The target was a bacterial YqgF/RNase H-like domain-containing protein.

Target sequence: MAPETVLLAVDPGREKCGVAVLSPARVLDHRVIPTSGLVRFVADVLGERAVAWAVVGDQTSSGEVRKLLQAHFPGLAVVAVGEEGTTLEARRLYFADHPPRGWRRLLPLSLQVPPVPHDDYAAIALGQRFLAIREGRP

The site was a patch of strand and loop flanked by helices, and against it lay a helical minibinder of 75 residues.

Starting binder: DNRSLRELLEAWEDAKRDYFAAKDAVMNEFKASGGRFDPESDRRFVRAARKYQDVTRELIKVEERLIRDALEAQQ

In silico complex, binder last:
């Protein structure tokens, strides 16, 4: 079975980025990396998999990340995707993988903050939003 | 085999051309529609991306084999 073409998703930041690699069926990889390591990460993915689309959250800092990706990987179709609601969705995804423990189970998830960086879950949410757009879903 | 390499380089150039044309098409559609594109254009682009990468990988393998063969011929 030939490898799938995958989607790259980036939650941009000044010093760190969330990154995710998705197929239509599943999340293949997700990490938080230094922004300085983004080009290397993407080059590694391209060495192993076919990537066509790259989605970047449309935050204030997204212009630099989009330009960086376009300059180093001119074949990628780099698009901005709206981030409204992705922070809350990232929390939901994080806590689905890392359920609250102890007394924190008594609090609504909207009042809880993940104890570690979770920008990679924001990248997953962006990627899933774009996959929905590709399928014609709102 | 010079013939085989020539054919592979031609396929690589064709795949590269198709890939960038398909990319331009989907990006133009995405911009013009405010974030939508024809599903067929998307499938064409994804197929082109895969083909370009596959031919590129094959070209690299052939190049590595030719270098290895040349080194062995020095004996």
């Amino acid at each position: 079975m030939a490898p799938e073409t995958v989607l790259l998703a980036v939650d941009p930041g000044r010093e760190k980025c969330g990154v995710a690699v998705l197929s239509p069926a599943r999340v293949l990889d997700h990490r938080v990396i230094p922004t300085s390591g983004l080009v290397r990460f993407v080059a590694d993915v391209l060495g192993e998999r076919a990537v066509a689309w790259a989605v970047v959250g449309d935050q204030t800092s997204s212009g630099e990340v989009r330009k960086l990706l376009q300059a180093h990987f001119p074949g990628l179709a780099v698009v901005a995707v709206g981030e409204e609601g992705t922070t809350l969705e990232a929390r939901r995804l994080y806590f689905a993988d890392h359920p609250p423990r102890g007394w924190r189970r008594l609090l609504p998830l909207s009042l809880q903050v993940p104890p570690v960086p979770h920008d990679d879950y924001a990248a997953i949410a962006l990627g899933q939003r774009f996959l929905a757009i590709r399928e014609g879903r709102p | 085999d010079n013939r085989s390499l020539r054919e592979l380089l031609e396929a690589w150039e064709d795949a590269k051309r198709d890939y960038f044309a398909a990319k331009d098409a989907v990006m133009n559609e995405f911009k013009a529609s405010g974030g939508r594109f024809d599903p067929e254009s998307d499938r064409r682009f994804v197929r082109a991306a895969r083909k370009y990468q596959d031919v590129t990988r094959e070209l690299i393998k052939v190049e590595e084999r030719l270098i290895r063969d040349a080194l062995e011929a020095q004996q």

The target offered a nonpolar surface formed by A52, W53, A77, V79 and F130, bordered by R134 and by accessible backbone around P3, L46 to A50, and P74 to G75. All structures and binding effects described here were computed, not measured in a laboratory. The starting design served as the first lead.

As a variant of that lead, Q53M was predicted to bind more weakly. Q53, in the binder's second helix, had hydrogen-bonded to the backbone of target L46, R49 and A50. Methionine cannot donate such bonds, a likely reason why the mutant had no reliable pose.

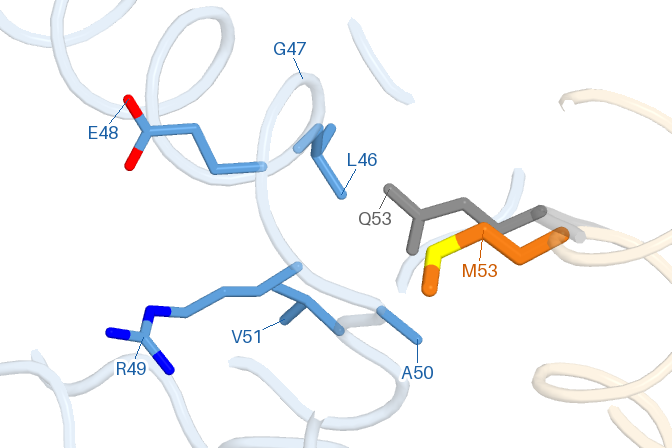
Q53M laid onto the lead's pose near target L46 to V51, with the old side chain gray, the new one orange and target residues blue. In every panel, a dashed line is a polar contact in that particular model; some don't hold up in repeat predictions, and the text doesn't count them.

For F20H, the computed effect on binding was negative. F20, in the binder's first helix, had rested against target P74 and G75. The mutant could not be placed with confidence, but a smaller, more polar ring presumably covered that loop less well.

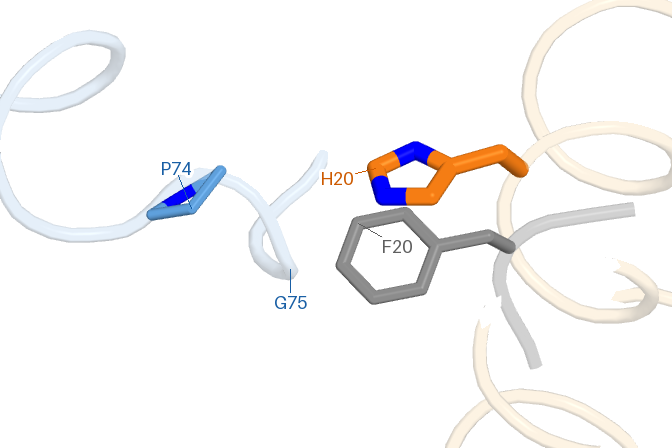
F20H beside target P74 and G75.

Judged against the current lead, Q53N diminished predicted binding, and its placement was uncertain. Asparagine keeps the amide but is one methylene shorter, which suggested that bonding to the target backbone required glutamine's reach as well as its chemistry.

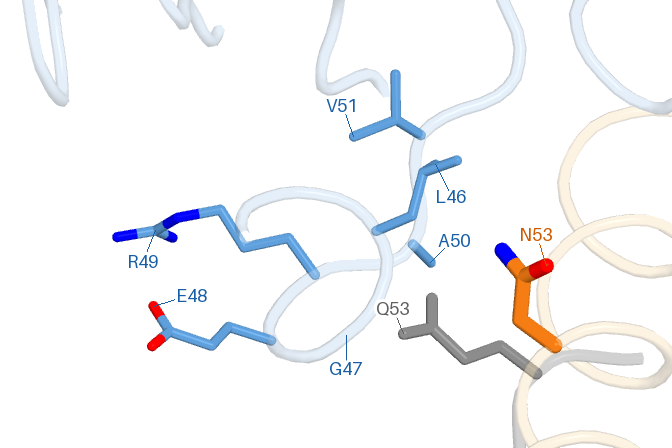
Q53N beside target L46 to V51.

R50L was modelled as a weaker binder than the current lead. From the second helix, binder R50 had touched target A2 and hydrogen-bonded to the backbone of P3. No dependable pose emerged with leucine, which probably lacked the length and polarity to hold the target's N-terminal segment.

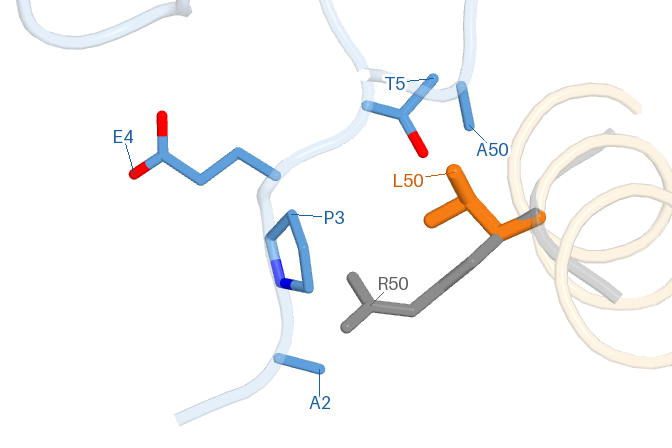
R50L on the lead's pose, near target A2 to T5 and A50.

The computed comparison of K23M with the current lead was unfavorable. Binder K23, in the first helix, had lain along target G75, L76 and A77 while hydrogen-bonding to the backbone of P74. Methionine offers a similar chain without the amine, so the missing bond may explain why the pose became unclear.

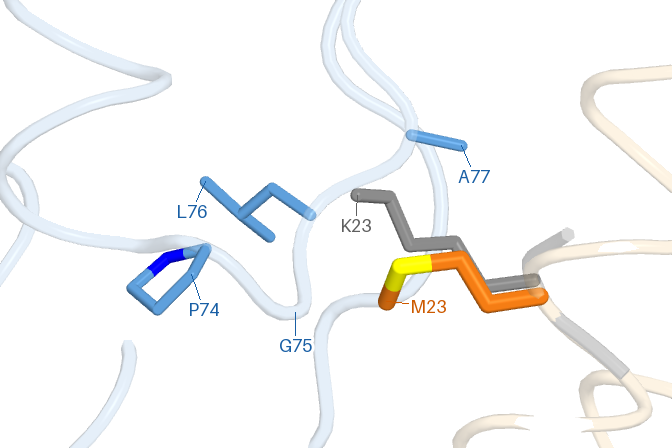
K23M on the lead's pose, near target P74 to A77.

Relative to the current lead, F45L reduced predicted binding. The ring of F45, in the binder's second helix, had sat against target A52, W53 and A77. The leucine mutant had no well-defined pose, hinting that hydrophobicity alone was insufficient here.

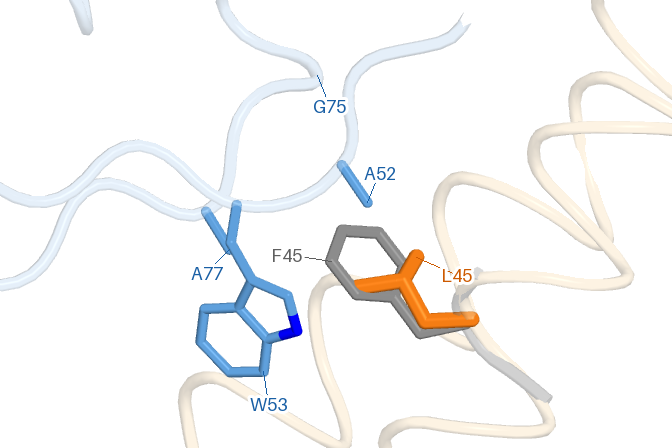
F45L on the lead's pose, near target A52, W53 and A77.

F37L was predicted to be a stronger binder and became the current lead. In the loop between the binder's helices, F37 had contacted target W53, F130 and R134; leucine exchanged F130 for I133. Elsewhere, binder D42 gained packing against target R134, binder Q53 traded a backbone bond to target L46 for one to V51, and binder K23 lost contact with target G75 and L76. The smaller side chain may have let the whole binder settle differently.

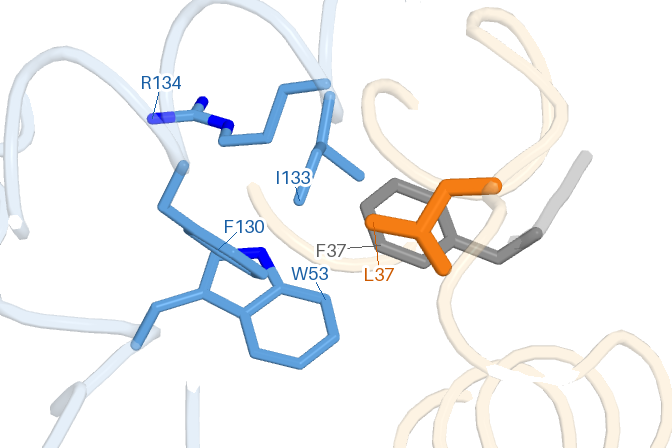
F37L beside target W53, F130, I133 and R134.

Computed against this new lead, E63L was strongly negative for binding. E63, in the binder's second helix, had made no persistent target contact, and the mutant could not be positioned reliably. The contacts did not explain the loss.

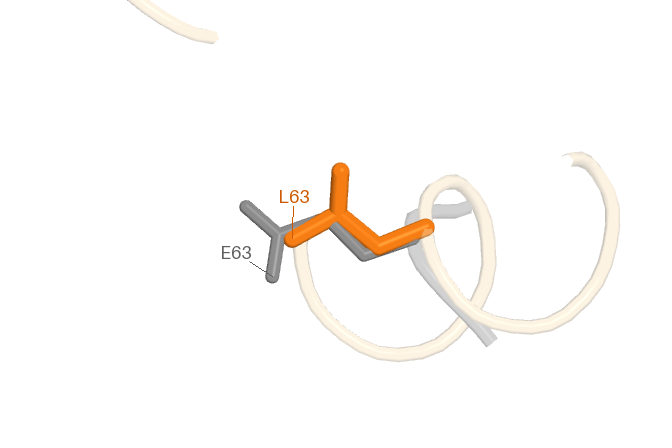
E63L on the lead's pose, with no target residue close enough to draw.

Judged against the current lead, F30Y greatly diminished predicted binding. F30, in the binder's first helix, had nestled against target V79 and F130. No trustworthy pose was found, but an added hydroxyl would plausibly be costly to bury between these nonpolar groups.

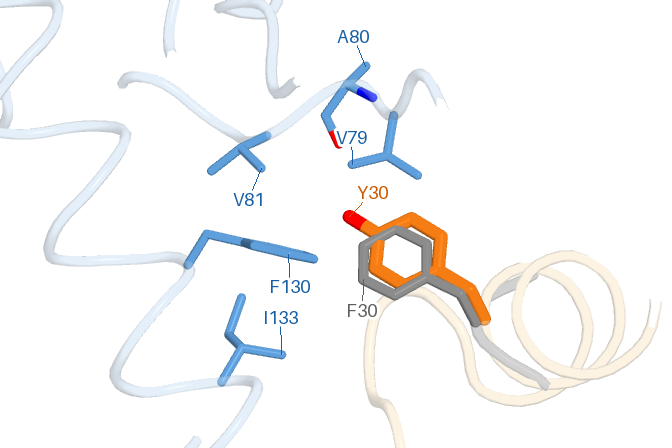
F30Y on the lead's pose, near target V79, F130 and I133.

F45I was a far weaker binder by prediction, with no settled pose. Like leucine, isoleucine lacks a flat face to present to target A52 and W53. Its β-branching may also have strained the binder's helix.

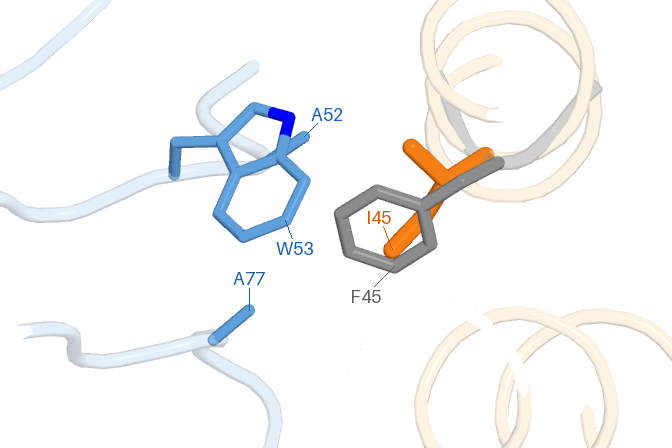
F45I on the lead's pose, near target A52, W53 and A77.

The computed outcome of F45H was positive for binding, making F37L+F45H the current lead. Histidine kept contact with target A52 and W53, though not A77, and added a hydrogen bond to the A52 backbone. Binder K23 also regained contact with target G75. Unlike the aliphatic replacements, imidazole apparently preserved the useful planar shape while supplying a polar partner for the main chain.

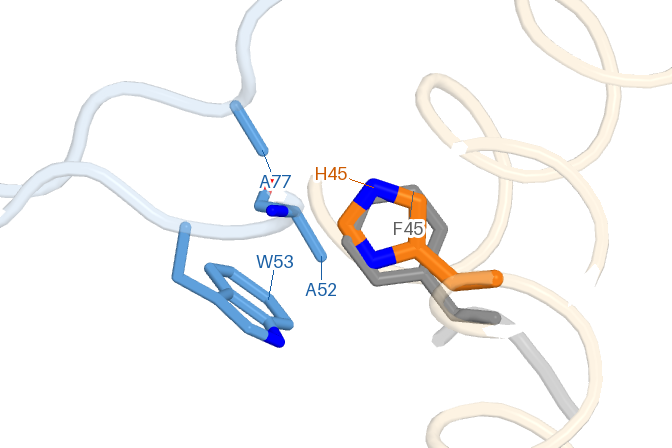
F45H beside target A52, W53 and A77.

Compared with that lead, F30M sharply lowered predicted binding and left the pose unresolved. Methionine is nonpolar but flexible, and probably could not reproduce the broad, rigid surface that phenylalanine laid across target V79 and F130.

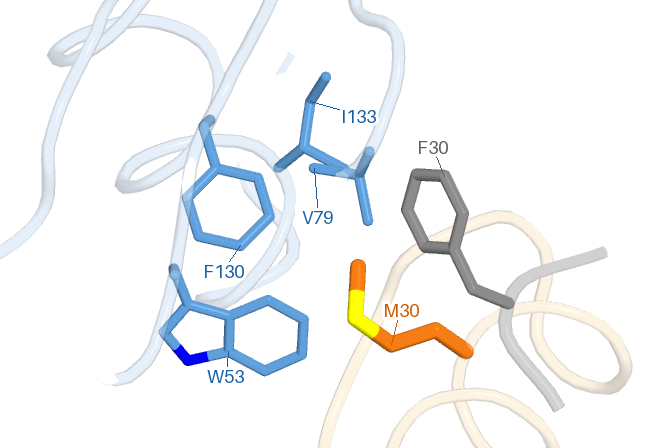
F30M beside target W53, V79, F130 and I133.

F30L was modelled as a much weaker binder than the current lead, again without a credible pose. Leucine may have been too short to span target V79 and F130. Together, the replacements at binder position 30 pointed to a need for an unsubstituted aromatic ring.

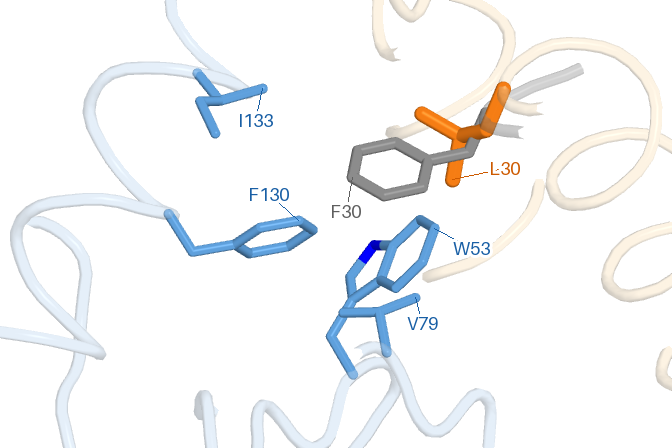
F30L on the lead's pose, near target W53, V79, F130 and I133.

For A49Y, the computed effect on binding was strongly negative. The methyl group of A49, in the binder's second helix, had met target A52. Although the mutant's placement was uncertain, tyrosine was probably too bulky for so close an approach.

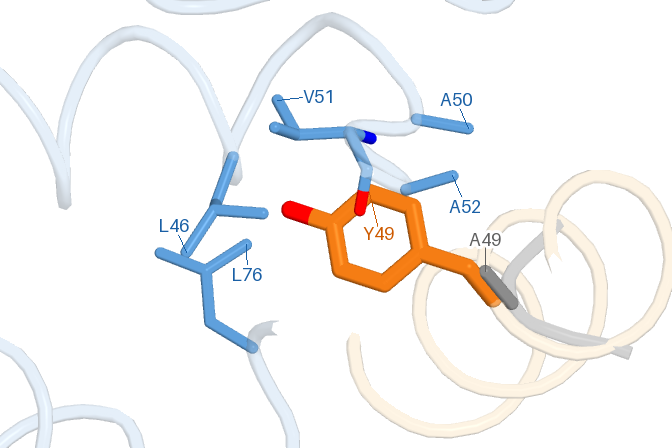
A49Y on the lead's pose, near target L46, A50 to A52 and L76.

Set against the current lead, L37Y greatly reduced predicted binding. Binder L37 had been resting on target W53 and R134, and tyrosine yielded no convincing arrangement. Since leucine had also surpassed phenylalanine, this loop position seemed to prefer a compact aliphatic group to a ring.

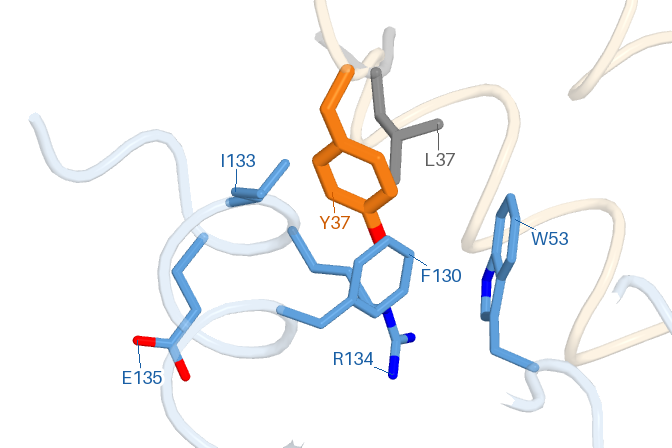
L37Y on the lead's pose, near target W53, F130, I133 and R134.

Y19S was predicted to be a far stronger binder, and the current lead became F37L+F45H+Y19S. In the binder's first helix, Y19 had both leaned on target G75 and hydrogen-bonded to its backbone, whereas serine only grazed it. Yet binder K23, M27 and H45 gained contacts with target L76, W53 and A77, respectively. The tyrosine may have propped the surfaces apart, so that giving up its own interactions let other residues fit more closely.

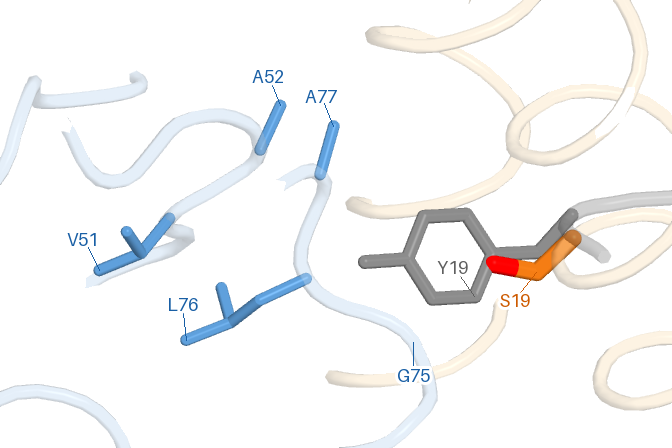
Y19S near target V51, A52 and G75 to A77.

Computed against this lead, K23Y was markedly unfavorable for binding. Tyrosine retained contact with target A77 and bonded to the backbone of V78, but gave up lysine's bond to P74 and its contacts with G75 and L76. Binder M27 and H45 both lost target A77, while binder R50 and R57 picked up target P3 and G47, respectively. As with methionine, losing the amine's hold on the target loop was a plausible cause, perhaps compounded here by crowding.

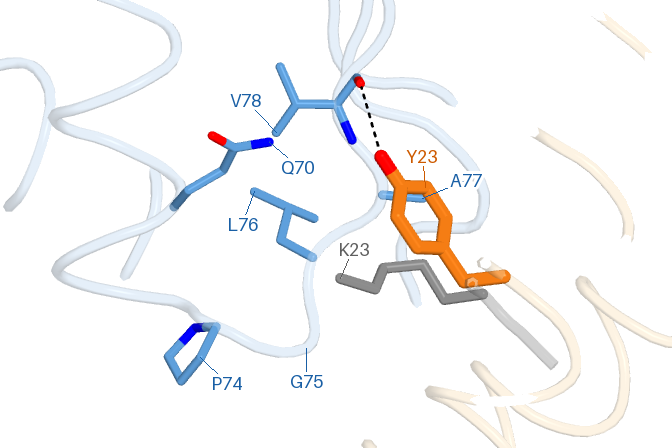
K23Y beside target Q70 and P74 to V78.

Judged against the current lead, Q53E severely diminished predicted binding. Glutamate kept a hydrogen bond to the backbone of target V51 but lay against A50 instead of L46, and binder R57 lost its bond to the backbone of target R49. A carboxylate probably suited this run of backbone carbonyls less well than a neutral amide, which can donate as well as accept.

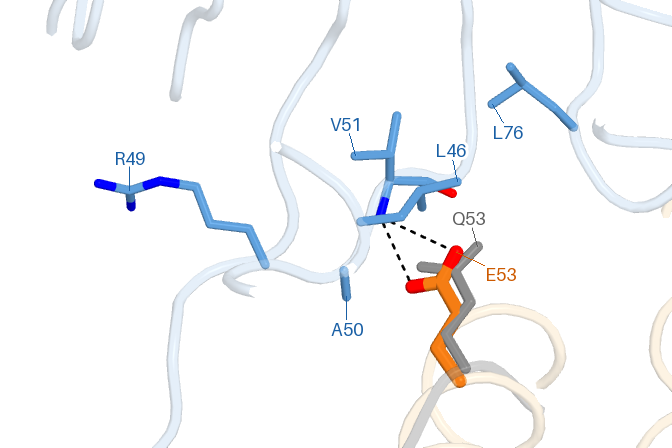
Q53E beside target L46, R49 to V51 and L76.

The best design overall was F37L+F45H+Y19S, which was predicted to bind far better than the start and had a confidently modelled interface.

Final binder: DNRSLRELLEAWEDAKRDSFAAKDAVMNEFKASGGRLDPESDRRHVRAARKYQDVTRELIKVEERLIRDALEAQQ

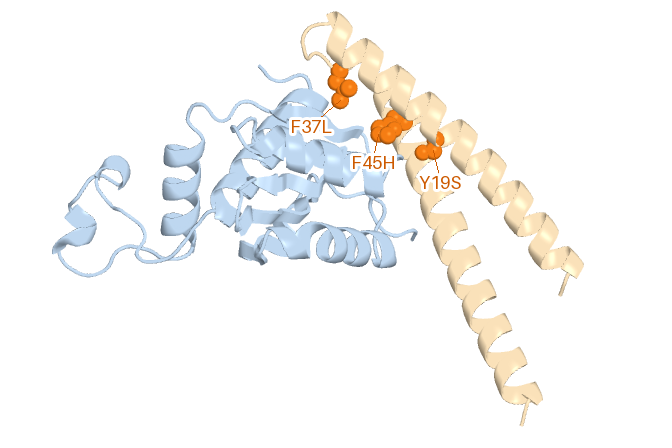
The final complex, with the target pale blue, the binder pale orange and the side chains changed by F37L+F45H+Y19S as orange spheres.

The predictions favored a closely fitted nonpolar center. Binder F30 covered target V79 and F130, binder L37 met target W53 and R134, and a small residue at binder position 49 left room for target A52. At binder position 45 a flat ring was preferred, best of all a histidine that also bonded to the backbone. Binder V26 and M27 added packing on target W53, and binder D42 bonded to W53 and formed a salt bridge with target R134, though these positions were never varied.

Around that center, the predictions favored phenylalanine at binder position 20, a small serine at 19, and long hydrogen-bond donors that reached the target backbone, namely binder K23, R50 and Q53, joined by the untested R57. They argued against removing or shortening those donors, putting an acid at 53, placing tyrosine at 19, 23, 30, 37 or 49, or exchanging the rings at 30 and 45 for aliphatic chains. They also favored glutamate over leucine at binder position 63, despite its lack of a lasting contact with the target.